# Editing a nanobody against rhamnose mutarotase

Target, rhamnose mutarotase from Pleosporales: MSSKGLWQPKQPDSASMNKTNQGPRRIGQWLYLRPEKIEEYKKCHAAVWPEVLAQIADSNVKDYSIFLSMHPRPTLFASFKYVGHKFDEDMARMAANPKVQEWWRMTDGMQESPVDGAVGSASGPGWWGQTEEVFYVE

Starting nanobody, numbered sequentially along the chain: QVQLVESGGALVQPGGSLRLSCAASGFTVSSNDMRWYRQAPGKEREWVAGMYLIGGATSYEDSVKGRFTISRDDARNTVYLQMNSLKPEDTAVYYCNVYIGKSYWGQGTQVTVSS

Folding the sequences together gives this model.
């Protein structure tokens, strides 16, 4: 749909059509934190590597928070907003960054995934459990 | 409510091809990690392929790389698994999966590769 007849004018495809910002606007994720790794996890997140912070910023990610709940077992909840135009491309670029990969290998070792068959963030069926947004207000 | 309905499973000869479909409702496939698993008789369910929001666009278990392709049709809210060069070892029930707070599974579709 376009001004020329209310139907699709150009034949966009999945990744380049994400240019219309078709990815999720807000993401919420969770997984377990190994109890013996709690202090190590907090310590490394108090001083996140500059290269990782730069990639997060360059990926159009805003308001990135990670929360820890202790009961019934240590659990991490993360959320962020996506403010870009090319979600799939931004996420792929982040995942291809060698410093981000190194960071994820370290944090994978502190975490335990709820995803069936998960082996880490770099391969396999995934790592963080996705969630349903049930409320939002600006 | 989240529902997943697989289809396209069949009996095929070795070397043949099949395309499986997973029709989704209650959520949008383009906004979630989508996965295929399979379970052969007497075996544990194993991950086969996935499409992911974060960490990469697609990923495959080693034994199916180059033969299987996951894809999606956002307009139909459907995920596909194109399976080429099928082998007897690919015989299994194939399940579609999404994780949204918990795992949701379809009922599966049987693929049998036999001469």
């Amino acid at each position: 749909m376009s001004s020329k007849g209310l139907w699709q004018p150009k034949q966009p495809d999945s990744a380049s059509m994400n240019k219309t910002n078709q990815g999720p606007r807000r993401i919420g994720q969770w997984l377990y934190l190994r109890p013996e790794k709690i202090e190590e996890y907090k310590k490394c997140h108090a001083a996140v590597w500059p290269e990782v912070l730069a990639q997060i910023a360059d990926s159009n990610v805003k308001d990135y928070s990670i929360f820890l709940s202790m009961h019934p077992r240590p659990t991490l909840f993360a959320s962020f907003k996506y403010v870009g135009h090319k979600f799939d491309e931004d996420m792929a670029r982040m995942a291809a960054n060698p410093k981000v990969q190194e960071w994820w290998r370290m944090t994978d070792g502190m975490q335990e995934s709820p995803v069936d068959g998960a082996v880490g963030s770099a391969s396999g069926p995934g790592w963080w459990g996705q969630t349903e947004e049930v409320f939002y207000v600006e | 409510q989240v529902q997943l309905v697989e289809s396209g499973g069949a009996l095929v000869q070795p070397g043949g091809s099949l395309r499986l479909s997973c029709a989704a409702s209650g959520f949008t496939v383009s906004s979630n990690d989508m996965r295929w698993y399979r379970q052969a008789p007497g075996k544990e369910r194993e991950w086969v392929a996935g499409m992911y929001l974060i960490g990469g666009a697609t990923s495959y278990e080693d034994s199916v790389k180059g033969r299987f392709t996951i894809s999606r049709d956002d307009a139909r809210n459907t995920v596909y698994l194109q399976m080429n060069s099928l082998k007897p070892e690919d015989t299994a029930v194939y399940y579609c999966n999404v994780y949204i707070g918990k795992s949701y599974w379809g009922q599966g579709t049987q693929v049998t590769v036999s001469s």

All structures and outcomes here are computed predictions, and real binding may differ.

## Aromatic and aliphatic contacts

What does S31→R + Y99→R do to the starting nanobody?

Result: It is predicted to bind far worse. Y99 in CDR3 hydrogen-bonds to target W30 and lies against W30, P114, G129 and Q130, whereas arginine engages only P114. In CDR1, R31 brings positive charge near target R25. The binder shifts, and its I54 leaves target M91. Lost packing and repulsion may both contribute.

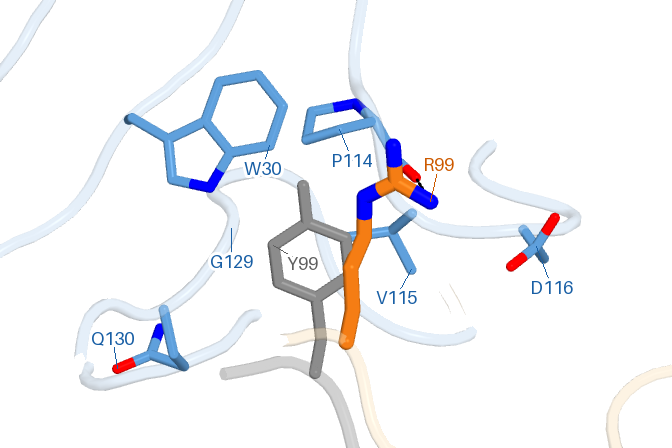
Y99→R near target W30, P114 and Q130, with the old side chain gray, the new one orange and target residues blue. Each close-up shows one of several predicted models, with close polar atoms joined by dashes; a bond that most other predictions lack is treated as absent in the text.

How does the starting design fare with R35→W + I54→V?

Result: Predicted binding is far worse, with no reliable placement on the target. R35 in CDR1 originally hydrogen-bonds to the backbone of target P125, while I54 in CDR2 meets target F80 and M91. Rigid tryptophan may fit poorly, and valine has less reach.

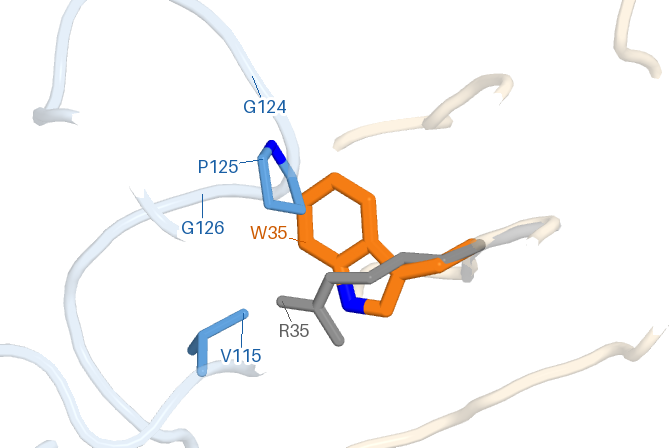
R35→W, overlaid on the earlier pose, near target V115 and P125.

What about editing two CDR2 neighbours, L53→P + I54→L?

Result: This variant is predicted to bind far worse, and its position is uncertain. The original pair covers a hydrophobic patch of target P24, F80, F87 and M91. Proline restricts the backbone and leucine branches differently from isoleucine, so either could spoil the fit.

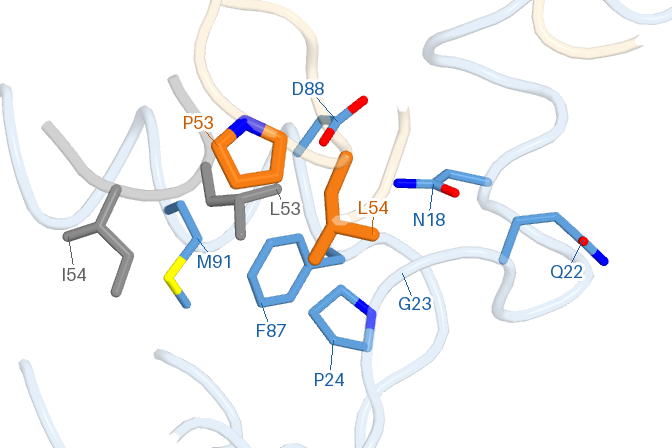
L53→P + I54→L, overlaid on the earlier pose, near target P24, F87 and M91.

What follows from L53→S + Y99→K?

Result: The nanobody is predicted to bind far worse, without a dependable pose. Small, polar serine replaces the leucine facing target P24 and F87, and charged lysine replaces the ring beside target W30. Both plausibly sacrifice nonpolar contact.

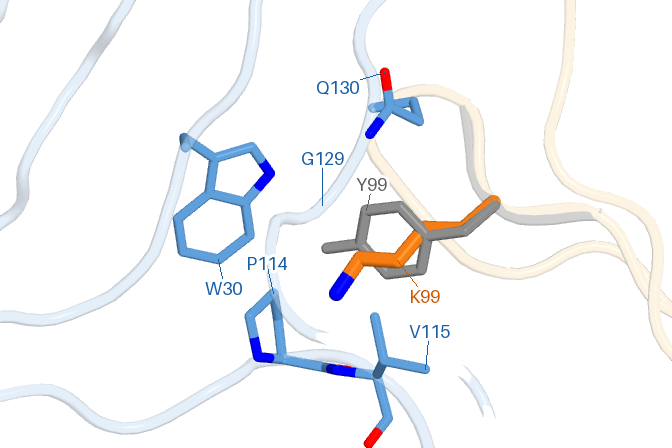
Y99→K, overlaid on the earlier pose, near target W30 and P114.

## The target's P125 loop and the interface rim

What happens with R35→Q alone?

Result: This single edit is predicted to make binding far worse, leaving no convincing complex. Glutamine can donate hydrogen bonds, but it is shorter and neutral. Arginine's reach or charge therefore seems important for engaging the backbone of target P125.

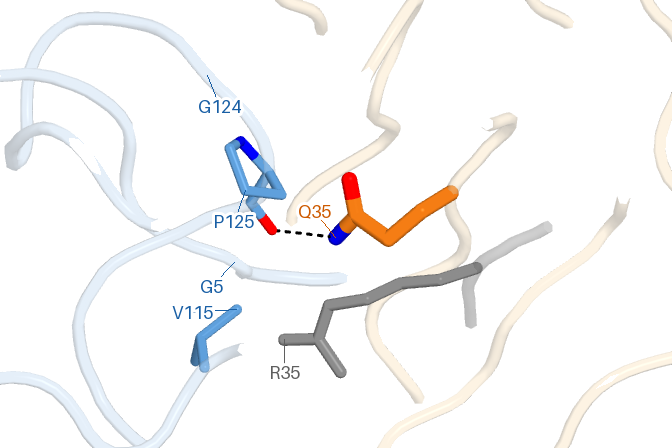
R35→Q near target V115, G124 and P125.

How does D33→N + S103→Y affect the rim?

Result: Binding is predicted to be far worse, and the pose is unresolved. Binder D33 only grazes target Q130, as binder S103 does target D116. One edit removes a charge and the other adds bulk, but such faint contacts do not explain the loss.

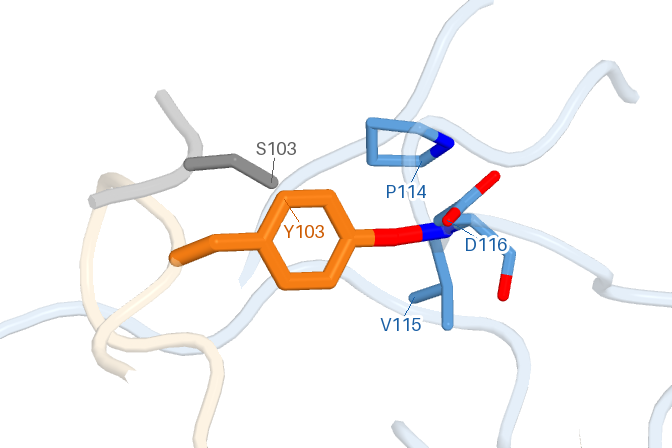
S103→Y near target P114, V115 and D116.

What comes of R35→Y + G56→E?

Result: The pair is predicted to bind far worse and cannot be placed reliably. Tyrosine may fail to reproduce arginine's bond to target P125. Glutamate also adds size and charge where CDR2 skims target A95, so the cause could lie at either site.

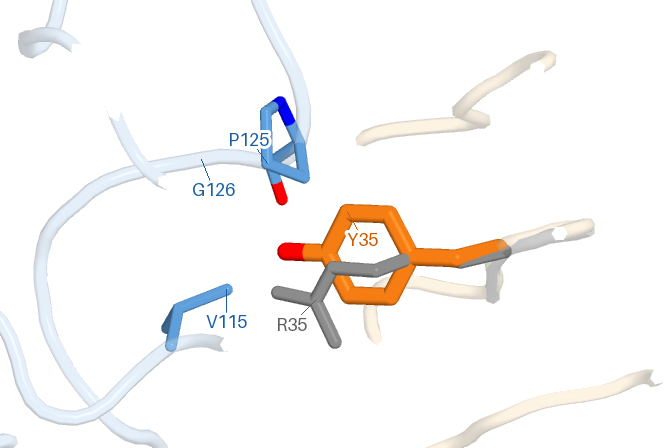
R35→Y, overlaid on the earlier pose, near target P125 and G126.

And L53→V + S103→I?

Result: This variant is predicted to bind far worse, with no trustworthy pose. Valine remains hydrophobic but may fall short of target P24 and F87. Isoleucine meanwhile puts a nonpolar group near the target's charged D116.

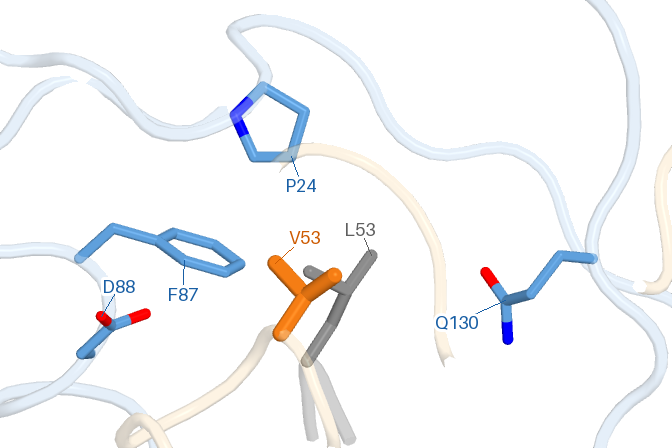
L53→V, overlaid on the earlier pose, near target P24 and F87.

How does S31→D + S103→T compare with the start?

Result: It is predicted to bind worse. Yet binder D31 forms a salt bridge with target R25, and binder S30, R35 and Y52 gain contact with target T20, V115 and G126, respectively. Threonine, like serine, only brushes target D116. Binder Y99 loses its packing against target Q130, but the contacts do not clearly explain the decline.

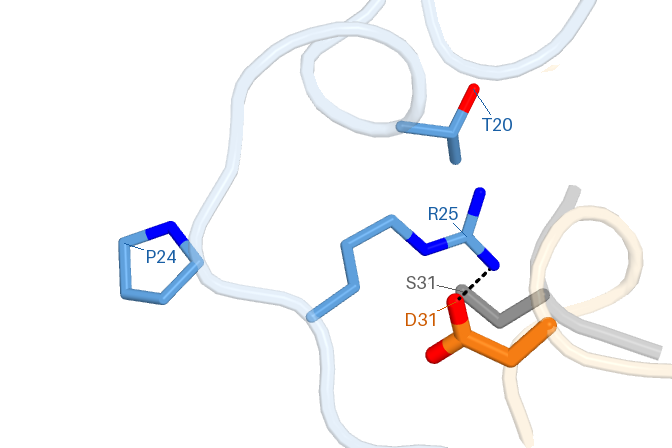
S31→D near target T20, P24 and R25.

What is the effect of R35→M + Y52→L?

Result: Predicted binding is far worse, and no clear pose emerges. Both original residues rest against target P125 and hydrogen-bond to its backbone, with Y52 also bonding to target G124. Neither replacement side chain can donate those bonds.

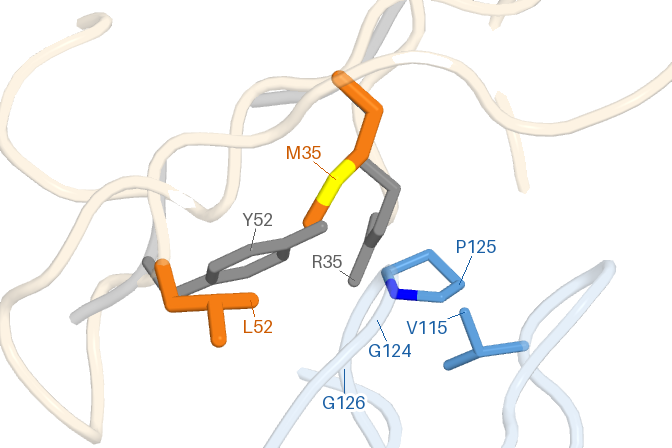
R35→M + Y52→L near target G124, P125 and G126.

## The target strand around Q130

What does N32→Y do in CDR1?

Result: It is predicted to bind better, replacing the start as the running best. Asparagine has no consistent target contact, whereas tyrosine lies against target Q130 and hydrogen-bonds to the backbone of T131. The backbone of binder D33 also gains a bond to target Q130. The longer, hydroxyl-tipped side chain apparently spans a gap to this strand.

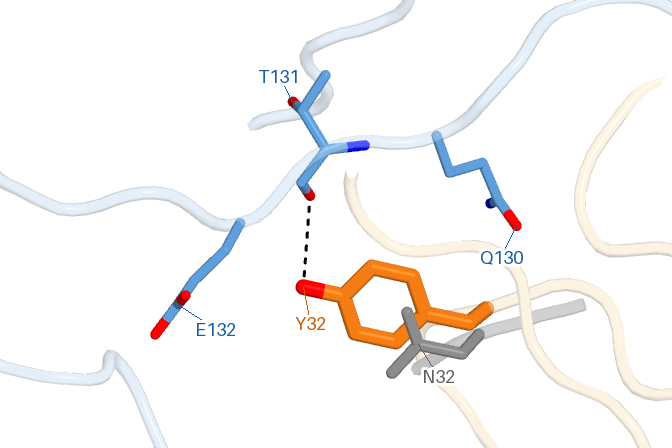
N32→Y near target Q130, T131 and E132.

With Y32 carried forward, how does Y99→T fare?

Result: It is predicted to bind worse than the running best. Threonine merely grazes target Q130, giving up tyrosine's packing and its bond to target W30. The pose moves, and binder Y32 loses its bond to target T131. Threonine is probably too small to fill this site.

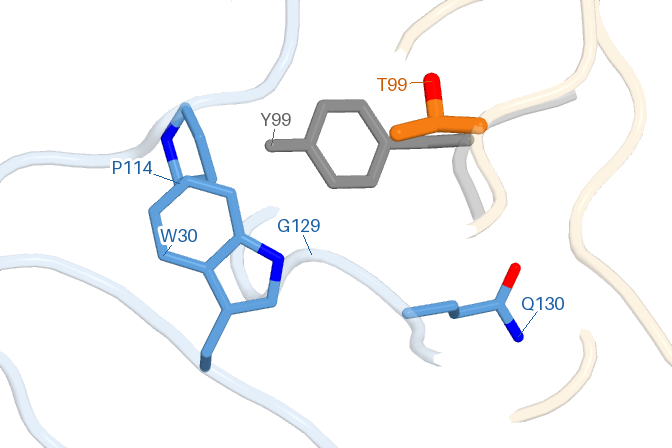
Y99→T near target W30, P114, G129 and Q130.

What if the running best receives G55→F + I100→Q?

Result: The variant is predicted to bind far worse, with its placement in doubt. Binder G55 sits just off target M91 and A95, where a ring could crowd the helix. Polar glutamine may also weaken the packing that binder I100 provides against target T131 and E132.

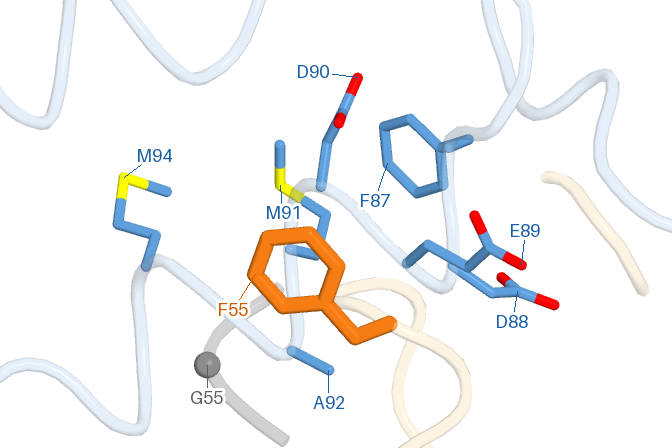
G55→F, overlaid on the earlier pose, near target D88, M91 and A92.

How does CDR3 respond to G101→Q?

Result: Binding is predicted to be far worse. Glycine shares a backbone-to-backbone hydrogen bond with target Q130, while glutamine makes no lasting contact. As the binder shifts, its I54 gains target R25 and F87, but its Y32 and Y52 lose their bonds to target T131 and G124, and its R35 stops packing against target P125. Glycine's size or flexibility may be what lets the backbones meet.

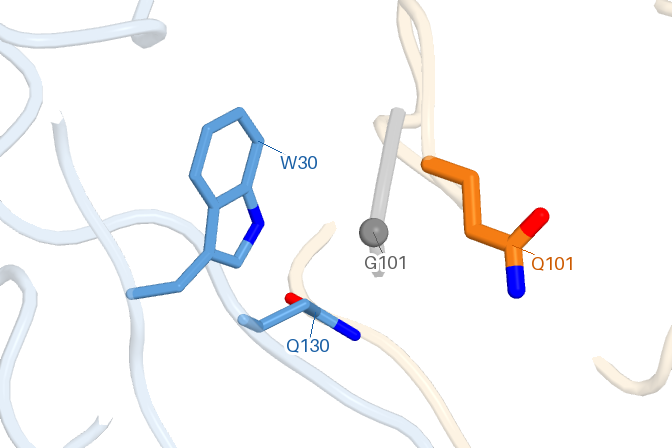
G101→Q near target W30 and Q130.

## CDR2 and the site beside target P114

What does Y52→N + Y99→L do to the running best?

Result: The variant is predicted to bind better, and both edits are carried forward. N52 only skims target G124, P125 and G126, giving up tyrosine's bond and packing. L99 loses target W30 but nestles against P114, V115 and G129 and forms a backbone-to-backbone bond with Q130. The backbone of binder S31 also bonds to target Q130. Leucine may let the binder settle against the strand, although neither edit is tested alone.

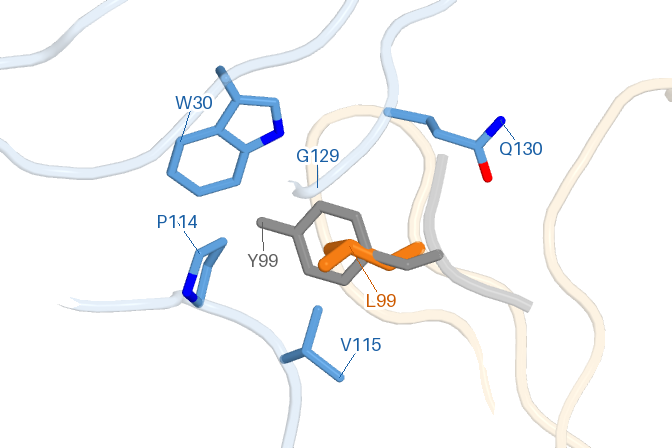
Y99→L near target W30, P114, V115 and Q130.

From there, what happens with L53→A + L99→Y?

Result: It is predicted to bind far worse. Alanine loses target P24 and F87, while tyrosine regains target W30 but lacks leucine's backbone bond. The pose changes: binder I54 meets target R25 and F87, and the backbone of binder A57 bonds to target D88. Binder S31 and Y32 lose their hold on target Q130 and T131. Shortening L53 may remove an anchor, but the restored tyrosine could contribute too.

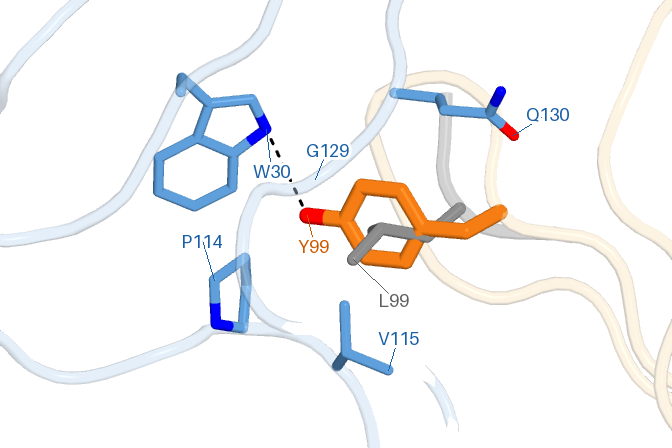
L99→Y near target W30, P114, G129 and Q130.

## The whole interface

The overall best design carries N32→Y + Y52→N + Y99→L and is predicted to bind far better than the start.

Its sequence: QVQLVESGGALVQPGGSLRLSCAASGFTVSSYDMRWYRQAPGKEREWVAGMNLIGGATSYEDSVKGRFTISRDDARNTVYLQMNSLKPEDTAVYYCNVLIGKSYWGQGTQVTVSS

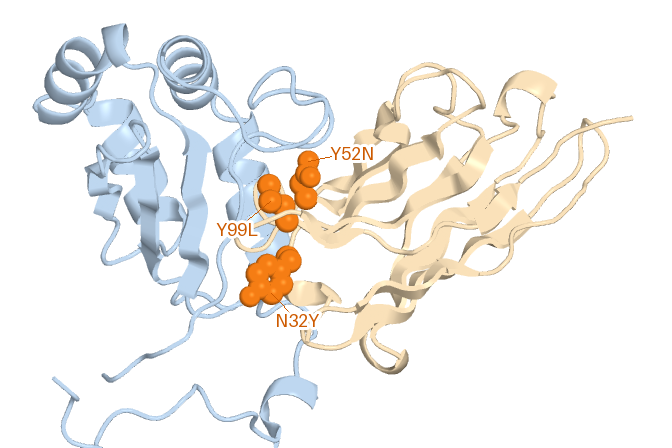
The final complex, with the target pale blue, the binder pale orange and the side chains of N32→Y + Y52→N + Y99→L as orange spheres.

The predictions favor a binder that follows the target strand around Q130, hydrogen-bonding through the backbones of binder residues 31, 33, 99 and 101. Here they favor tyrosine at 32, glycine at 101 and a substantial uncharged side chain at 99, with leucine doing best when paired with N52. Binder I100 adds packing along the same strand.

Elsewhere, they favor arginine at 35 for the backbone of target P125, and hydrophobic L53 and I54 for target P24, F87 and M91. The binder's framework contributes Y37 and W105 at target D116, and W47 at target G124 and P125, though no variant tests these.

The predictions argue against replacing R35 or G101, or putting a small polar residue at 99. Less certainly, because the edits come in pairs, they also disfavor shrinking L53, placing positive charge at 99, and enlarging rim residues 31, 55, 56 and 103.